# Reading an antibody interface with FlgB, substitution by substitution

The target is FlgB, a flagellar basal body rod protein from Alphaproteobacteria, and the binder is an antibody Fv. Every structure and binding effect here is an in silico prediction, not a measurement.

Target sequence: MDQLSSVLLIKALDGLSARAVVTANNIANASTPGYRPMRVSFEAELSQAAAGGPAAAASVMPRIETMADRGFGTDLRLDLELATASSTAARYTALVEVLSRQLQMQSLAARGSL

Starting design: VH: DVQLQESGPSLVKPSQTLSLTCSVTGDSISSGPWSWIRKFPGNRLEYMGYVFSSENPYYNPSLKSRISITRDTSKNQYYLDLNSVTTEDTATYYCANYGLEYWGQGTLVTVSA VL: DIVLTQSPATLSVTPGNSVSLSCRASQSVDLNLHWYQQKSHESPRLLIKYAMILMSGIPSRFRGRGRGTRFRLSINSVETEDFGMYFCQQANVGLATFGGGTKLEIK

Predicted starting complex, target first:
Amino acid sequence: MDQLSSVLLIKALDGLSARAVVTANNIANASTPGYRPMRVSFEAELSQAAAGGPAAAASVMPRIETMADRGFGTDLRLDLELATASSTAARYTALVEVLSRQLQMQSLAARGSL
Amino acid sequence: DVQLQESGPSLVKPSQTLSLTCSVTGDSISSGPWSWIRKFPGNRLEYMGYVFSSENPYYNPSLKSRISITRDTSKNQYYLDLNSVTTEDTATYYCANYGLEYWGQGTLVTVSA
Amino acid sequence: DIVLTQSPATLSVTPGNSVSLSCRASQSVDLNLHWYQQKSHESPRLLIKYAMILMSGIPSRFRGRGRGTRFRLSINSVETEDFGMYFCQQANVGLATFGGGTKLEIK
């Protein structure tokens, strides 16, 4: 796995991990008065930084922000949070399996002198 | 690059409140959660908690009754307050980002009479 | 809480030899296990994320492996700058926890 791919994978896993935590907090506080739901963004910034190479991609950090109340209502949509949790877990698992496959390929290459 | 720097007193008396400041440059502290970690004599590391906003902190349960982590986005700083300290709170205190990728240099705080 | 147990507590090695450090988790953390180095009078330095991914600027003699509850950090041909403390850390769900550390020292 080349340097850029490794950085992108780390940053994607970091972003998904942050989103999982934030989404879990939103779900746990769905009935808490005054709670301000949060969301995580990173995919667009990471995709844009990837064109600039490994150093640019490495500087990307997930952004976590409180949802604004202007024009969108204040109520937490629990069904949307649960959907986000599910898709986040699926994407995280998929990237972890990519890592596992890369480790297996490296091990086979070393043993087989491929 | 993101840089973090701890500041505060190096000596605190028992029963007082330990108060530390972390100054962040190279990123806005509103971009994510920020952490406090301490290292005791004997090399044991303890994650103390993090803050998103003053209303969304997460604290280690062992410290929950004594700890407060807050932030001031206008100064790009976040803070640790640990109440009712004892000599067992003597440690090197680090600030770090949530992912524990960027750490301050650490500040030793000694609690003694 | 997830307890991380590192072994051995101290590992004495002659430069040029290879070593392997162990970290065991009390329950599965999948690949959410990270490795740090801390030299005297320095802050912890992140070496490896997600059990196996080397951070930028970390020498290729460092290698991480493991999944679930058993993890190892290998250093191939230890150099003098590698001596210091090594910590594993997990952040699966809830509170991040650290292992007790392995001190790598010169024989």
């Amino acid at each position: 796995m080349d340097q850029l791919s490794s950085v992108l994978l780390i940053k994607a896993l970091d972003g998904l991990s942050a989103r999982a935590v934030v989404t879990a907090n939103n779900i746990a506080n769905a009935s808490t008065p005054g709670y301000r739901p949060m969301r995580v963004s990173f995919e667009a910034e990471l995709s844009q930084a990837a064109a600039g190479g490994p150093a640019a991609a490495a500087s990307v950090m997930p952004r976590i922000e409180t949802m604004a109340d202007r024009g969108f209502g204040t109520d937490l949509r629990l069904d949307l949070e649960l959907a986000t949790a599910s898709s986040t877990a699926a994407r995280y698992t998929a990237l972890v399996e990519v890592l596992s496959r890369q480790l297996q390929m490296q091990s086979l290459a070393a043993r087989g002198s491929l | 690059d993101v840089q973090l720097q701890e500041s505060g007193p190096s000596l605190v008396k028992p029963s007082q409140t330990l108060s530390l400041t972390c100054s962040v440059t190279g990123d806005s502290i509103s971009s994510g959660p920020w952490s406090w970690i301490r290292k005791f004599p004997g090399n044991r590391l303890e994650y103390m908690g993090y803050v998103f906003s003053s209303e969304n902190p997460y604290y280690n349960p062992s410290l929950k009754s004594r700890i407060s982590i807050t932030r001031d986005t206008s100064k790009n700083q976040y803070y640790l307050d640990l109440n009712s300290v004892t000599t067992e709170d003597t440690a090197t205190y680090y600030c770090a980002n949530y992912g524990l990728e960027y750490w301050g240099q650490g500040t030793l705080v000694t609690v003694s009479a | 809480d997830i307890v991380l147990t590192q072994s051995p507590a101290t590992l004495s090695v002659t430069p040029g030899n290879s070593v392997s450090l162990s970290c065991r988790a009390s329950q599965s953390v999948d690949l959410n296990l990270h490795w740090y180095q801390q030299k005297s009078h320095e802050s912890p330095r992140l070496l490896i994320k997600y059990a196996m991914i080397l951070m930028s600027g970390i020498p290729s003699r460092f290698r991480g492996r493991g999944r679930g509850t058993r993890f190892r950090l290998s250093i191939n041909s230890v150099e003098t700058e590698d001596f210091g403390m090594y910590f594993c850390q997990q952040a699966n769900v809830g509170l991040a926890t650290f292992g007790g550390g392995t001190k790598l020292e010169i024989k």

Numbering runs sequentially along each chain. Binder residues carry a VH or VL label; unlabelled residues belong to FlgB.

Initially, VH CDR-H1 and CDR-H2 rest against V22, M38 and strand residue I64. VL CDR-L1 and CDR-L2 cover a hydrophobic helical surface including I10, L13, V96 and L99. Salt bridges reach K11, D14 and E97.

## 1. VL D30A, N32L and S56D

VL D30, N32 and S56 only graze V96, Y92 and Q3, respectively. Computed binding goes down sharply, and the starting design stays. No reliable pose emerges, so these faint contacts leave the loss unexplained.

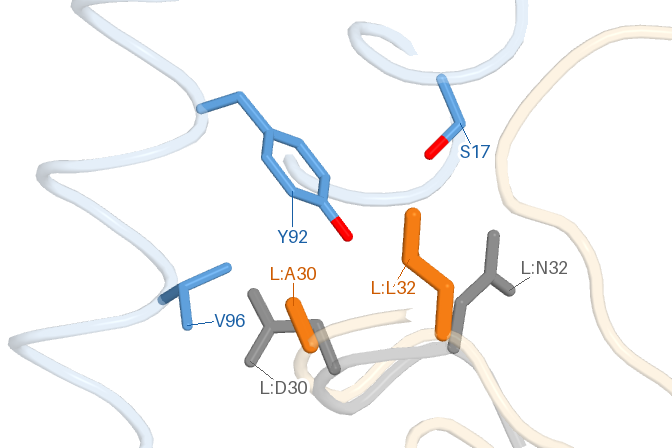
VL N32L and D30A near S17, Y92 and V96, with old side chains gray, new ones orange and target residues blue. Here and below, any dashes link polar atoms that lie close in one sampled model; a bond that most other predictions lack is treated as absent in the text.

## 2. VH Y98F and E101W, VL K49H

VH Y98 brushes V21, VH E101 forms a salt bridge with K11 while lying near the like-charged D14, and VL K49 pairs with D14. The variant underperforms in silico and is dropped. Its pose is uncertain, but removing charged partners for K11 and D14 is a plausible cause.

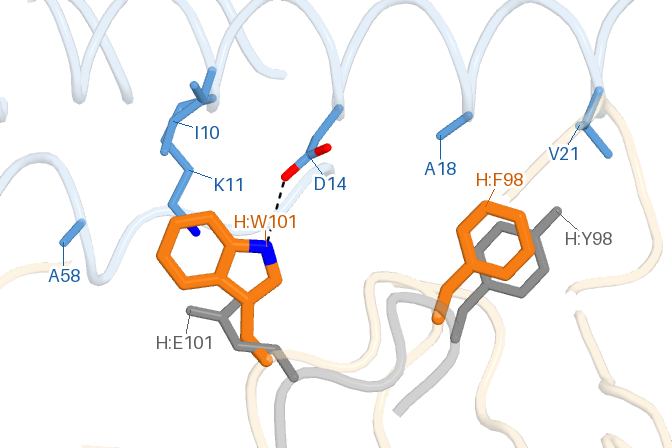
VH E101W and Y98F near K11, D14 and V21.

## 3. VH N97P

VH N97, in CDR-H3, lightly touches M61. Proline comes out behind in the prediction and is not kept. It holds no stable target contact, although VH Y50 gains packing on V21. Proline's restricted backbone may suit this loop poorly.

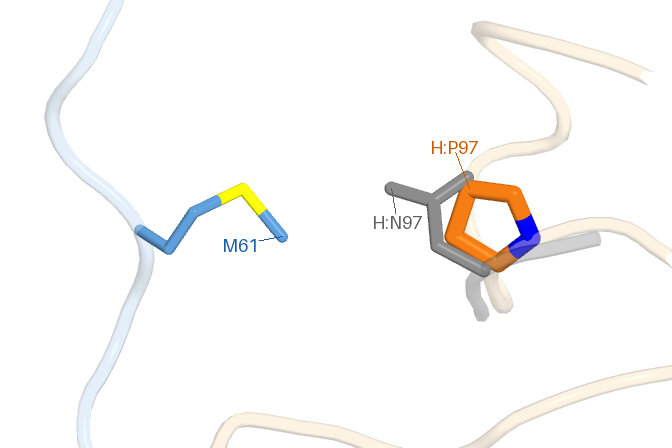
VH N97P beside M61.

## 4. VH G32A, VL L31R and I53L

VH G32 skims I64, VL L31 packs against V96 and L99, and VL I53 against L9, I10 and L99. Computed binding holds level, so the starting design remains. VL R31 keeps the packing and adds a hydrogen bond to S100, VL L53 matches isoleucine's contacts, and VH A32 stays peripheral. Arginine's long aliphatic stem can apparently stand in for leucine.

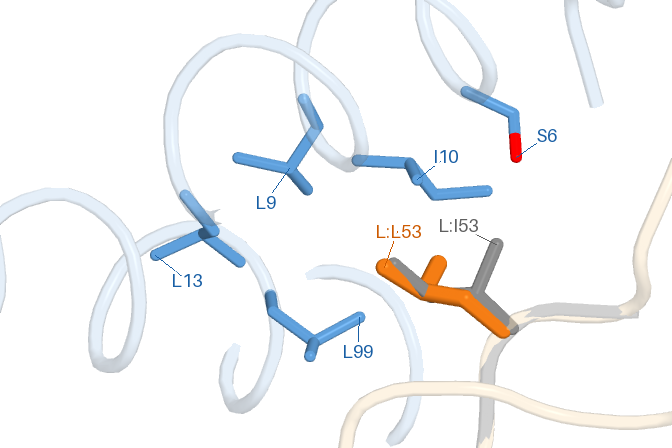
VL I53L among L9, I10 and L99.

## 5. VH P33I, VL L54R and V93L

VH P33 lies against I64, while VL L54 and V93 make no lasting target contact. This variant outperforms the start by a wide margin in silico and becomes the best design so far.

VH I33 spans A18 and I64, VL L93 just reaches A20 and V21, and VL R54 stays clear of the target. Elsewhere, VH Y50 gains packing on V21, VH F52 on N25 and VL K49 on I10. Fuller hydrophobic coverage probably helps, though no substitution can be credited alone.

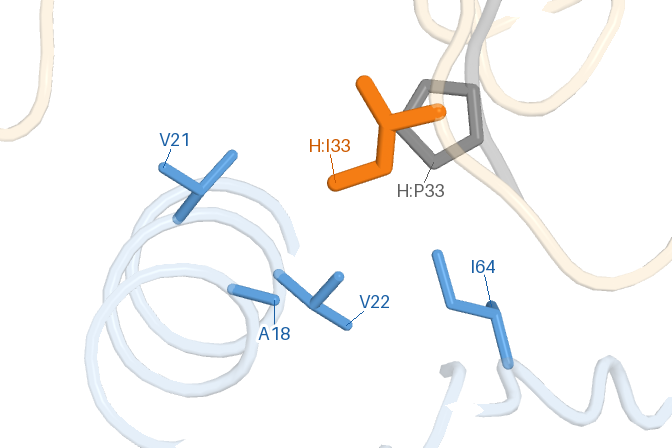
VH P33I near A18, V21, V22 and I64.

## 6. VL Y50L, M52F and I53S

In CDR-L2, VL Y50 packs on I10 and L13 and hydrogen-bonds to D14. VL M52 covers L99 and L103, and VL I53 covers S6, I10 and L99. Computed binding falls steeply, and variant 5 stands.

VL F52 keeps methionine's partners, but VL L50 trades I10 and D14 for L99, and VL S53 retains only I10. VL L31 also loses L99. Thinner hydrophobic packing likely outweighs a new hydrogen bond from VL N32 to Y92.

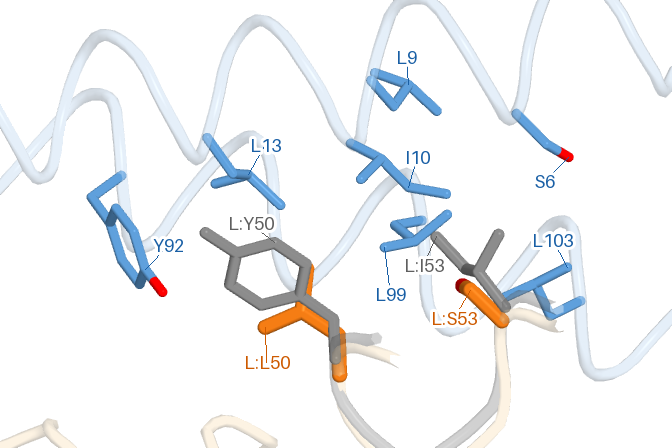
VL Y50L and I53S near I10, L13 and L99.

## 7. VH S31G, Y50A and N56T

VH S31 hydrogen-bonds to and packs on R63, and pairs backbone to backbone with I64. VH Y50 rests on V21, and VH N56 on N25. The variant comes out behind in the prediction and is set aside.

The backbone bond survives, but the R63 and V21 contacts vanish, VH T56 only grazes N25 and Y35, and VH I33 leaves A18. The trimmed side chains seem to leave this surface underfilled.

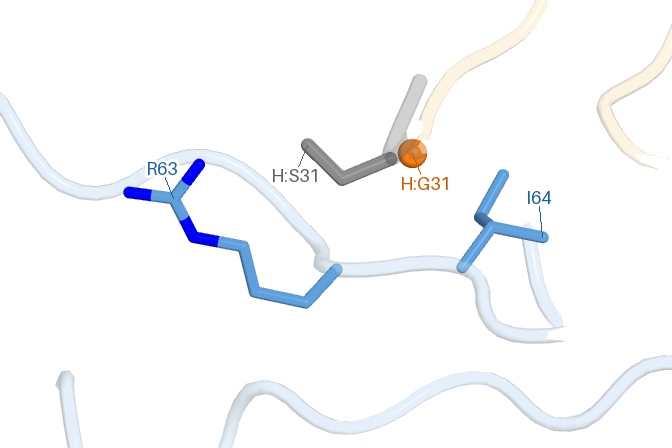
VH S31G beside R63 and I64.

## 8. VH Y98K, VL N32D and I53A

VH Y98 packs against V21, VL N32 brushes Y92, and VL I53 sits on S6, I10 and L99. The result underperforms badly in silico and is discarded. With no trustworthy pose, one can only suspect the added charges near nonpolar surfaces and the lost bulk at VL 53.

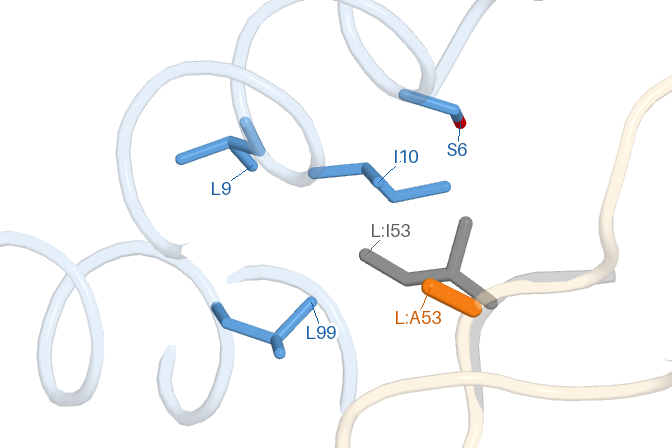
VL I53A near S6, I10 and L99, with the variant laid onto the earlier design's pose.

## 9. VL Y50F

VL Y50 lies on I10 and L13 and hydrogen-bonds to D14. Computed binding is essentially unchanged, so tyrosine stays. Phenylalanine loses the bond but keeps the packing and adds L99, while VH Y98 picks up S17. The hydroxyl appears dispensable, perhaps because the extra packing compensates.

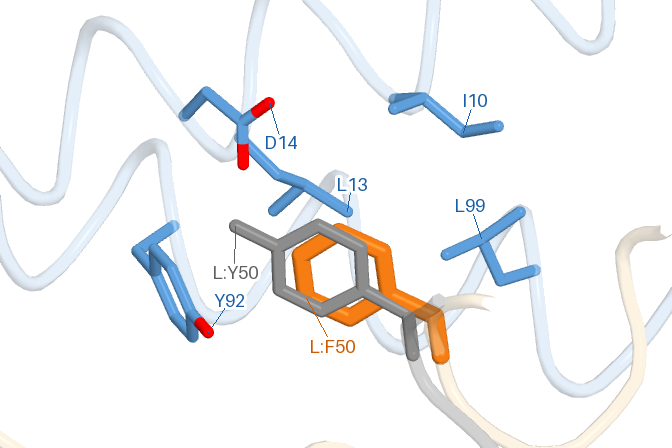
VL Y50F near I10, L13, D14 and L99.

## 10. VL D30S

VL D30 makes glancing contact with V96. The prediction is about even, and variant 5 remains the best design so far. Serine touches V96 just as lightly, suggesting that this edge position needs no negative charge.

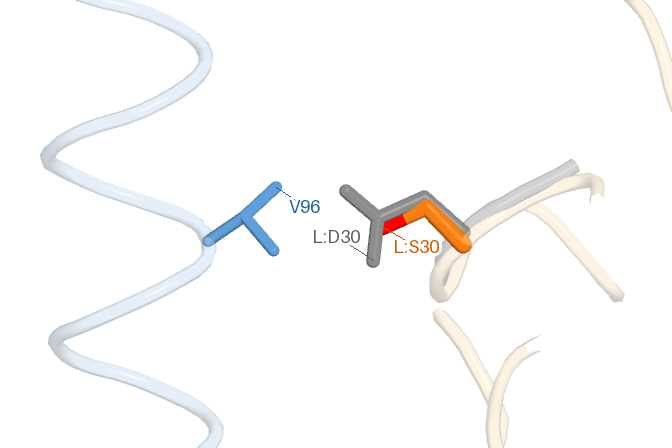
VL D30S beside V96.

## 11. VH D27Q and N56Q, VL K49R

VH D27 forms a salt bridge with R63, VH N56 packs on N25, and VL K49 contacts I10 and pairs with D14. The variant comes out far behind in the prediction and is abandoned.

VL R49 preserves lysine's contacts. VH Q27 exchanges the salt bridge for packing on M61, and VH Q56 merely skims N25, N29 and Y35. VH S31 loses its hydrogen bond to R63, VH I33 loses A18, and VH F52 loses I64. The damage therefore seems to lie on the VH side.

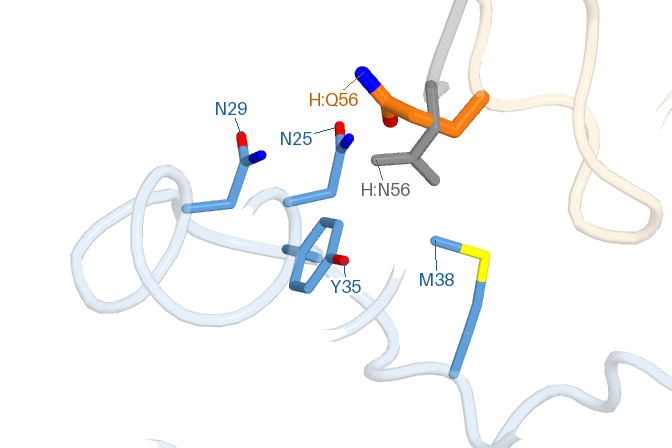
VH N56Q near N25, N29 and Y35.

## 12. VH Y50L, VL D30H and L31D

VH Y50 covers V21, VL D30 grazes V96, and VL L31 packs on V96 and L99. Computed binding drops heavily, leaving variant 5 in place. No dependable pose is found. A short carboxylate at VL 31 should suit this hydrophobic patch less than arginine does, but the other substitutions may contribute.

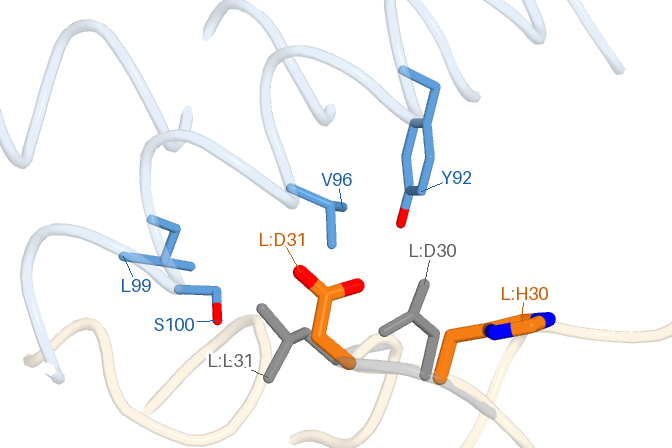
VL L31D and D30H near V96 and L99, with the variant laid onto the earlier design's pose.

## 13. VH F52Y

VH F52, in CDR-H2, nestles among V22, N25, M38 and I64. Tyrosine outperforms it in silico, making this the best design so far.

The ring keeps its hydrophobic partners, and the residue now hydrogen-bonds to N25. VH N56 also gains a hydrogen bond to Y35, and VL M55 packs on I10. This isolated gain suggests a nonpolar site with a polar rim, well matched to tyrosine.

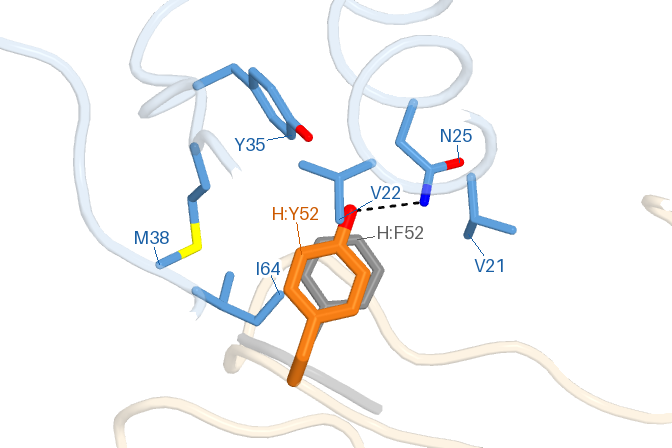
VH F52Y among V22, N25, M38 and I64.

## 14. VH N97D, VL K49Y and S56T

VH N97 packs on M61, VL K49 contacts I10 and pairs with D14, and VL S56 brushes Q3. In silico, the variant underperforms severely, and variant 13 stands.

The binder adopts a different pose, with VL Y49 against the target's P54, A55 and A58. Neither VH D97 nor VL T56 keeps a stable contact. Losing the D14 salt bridge may help dislodge the original arrangement.

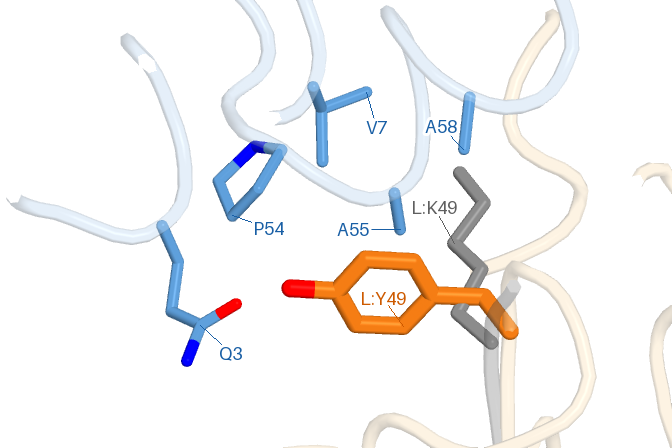
VL K49Y near target residues P54, A55 and A58, with the old binder laid onto the new pose.

## 15. VH S31D

VH S31 hydrogen-bonds to R63 and to the backbone of I64. The prediction is roughly a tie, so serine is retained. Aspartate forms a salt bridge with R63, keeps the backbone bond and packs on I64, while VL M52 loses L99. The cost of desolvating a charge may offset the new pairing.

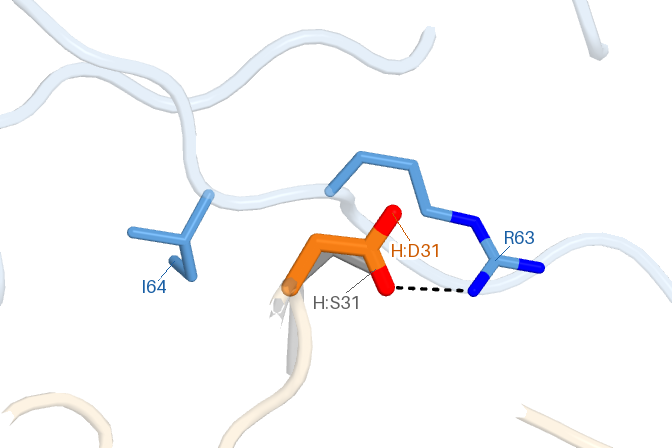
VH S31D beside R63 and I64.

## 16. VH Y102V

VH Y102, at the end of CDR-H3, scarcely touches A58. Computed binding stays about the same, and the substitution is not adopted. Valine makes no persistent contact, so this position probably contributes little.

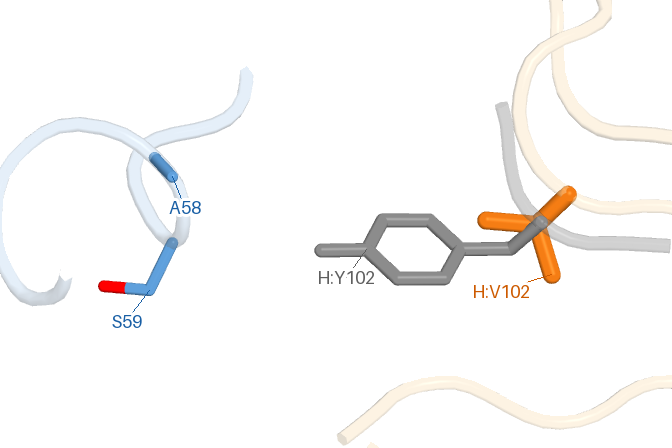
VH Y102V near A58 and S59.

## 17. VH S31I and Y52F, VL I53M

VH S31 bonds to R63 and I64, VH Y52 bonds to N25 amid V22, M38 and I64, and VL I53 covers S6, I10 and L99. This combination comes out behind in the prediction, so variant 13 remains.

VL M53 extends to L103, but VH I31 keeps only packing on R63, and VH F52 loses I64 and the N25 hydrogen bond. The bond from VH N56 to Y35 disappears, as does packing by VL K49 and M55 on I10. The lost hydrogen bonds likely matter, consistent with variant 13.

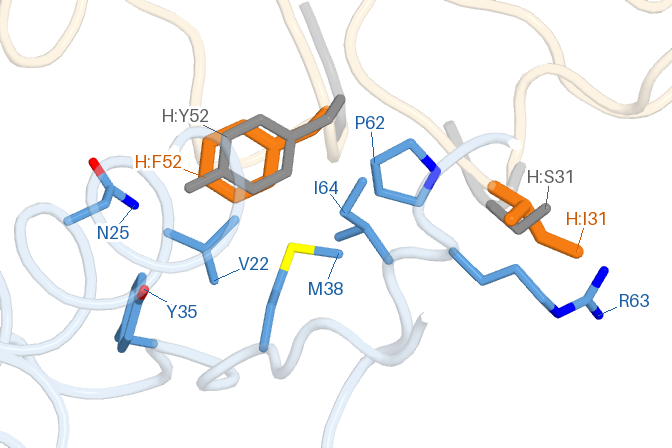
VH Y52F and S31I near N25, R63 and I64.

## 18. VH E101D, VL M52A and I53L

VH E101 pairs with K11, VL M52 packs on L99 and L103, and VL I53 on S6, I10 and L99. Computed binding goes up, and all three substitutions are carried forward.

VH D101 keeps the salt bridge and VL L53 keeps isoleucine's partners, while VL A52 touches only L103 and VL M55 leaves I10. These contacts do not explain the gain. Shorter side chains may fit with less strain, but none is tested alone.

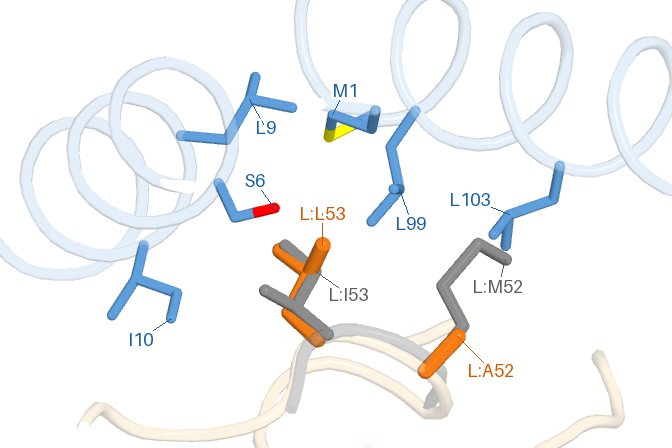
VL I53L and M52A near S6, I10, L99 and L103.

## The resulting design

Variant 18 is the best overall, with a confidently modelled interface and predicted binding far above the start. It carries VH P33I, F52Y and E101D, plus VL M52A, I53L, L54R and V93L.

Final design: VH: DVQLQESGPSLVKPSQTLSLTCSVTGDSISSGIWSWIRKFPGNRLEYMGYVYSSENPYYNPSLKSRISITRDTSKNQYYLDLNSVTTEDTATYYCANYGLDYWGQGTLVTVSA VL: DIVLTQSPATLSVTPGNSVSLSCRASQSVDLNLHWYQQKSHESPRLLIKYAALRMSGIPSRFRGRGRGTRFRLSINSVETEDFGMYFCQQANLGLATFGGGTKLEIK

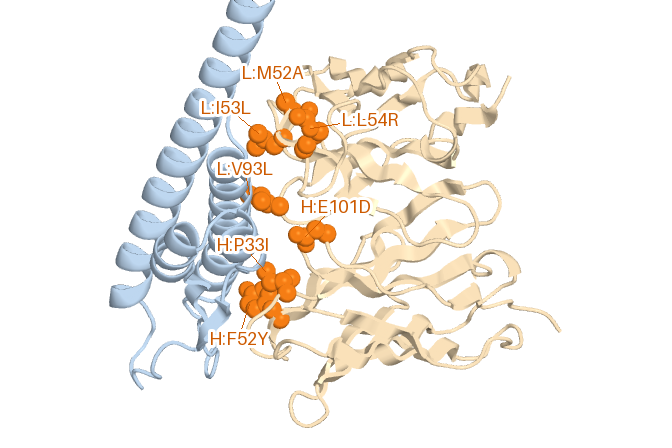
The final complex, with the target pale blue, the binder pale orange and side chains that differ from the start as orange spheres.

## What FlgB wants from a binder

On the VH side, the predictions favor tyrosine at VH 52, packing on V22, M38 and I64 while bonding to N25. They also favor a small polar VH 31 whose backbone pairs with I64, and retaining VH Y50 on V21 and VH N56 near N25 and Y35. Isoleucine at VH 33 and leucine at VL 93 add nonpolar coverage, though their support is shared with VL L54R.

Across I10, L13, V96 and L99, the favored residues are an aromatic at VL 50, leucine or isoleucine at VL 53, and a side chain with a substantial aliphatic portion at VL 31. VL 52 can be small. The best designs retain an acid at VH 101 for K11, lysine at VL 49 for D14, and VL R67 for E97.

The predictions argue against proline at VH 97. Less certainly, since these changes come in groups, they disfavor shrinking VL 53, placing an acid at VL 31, and removing the charged partners of K11, D14 or R63. An extra hydrogen bond or salt bridge does not by itself ensure better computed binding.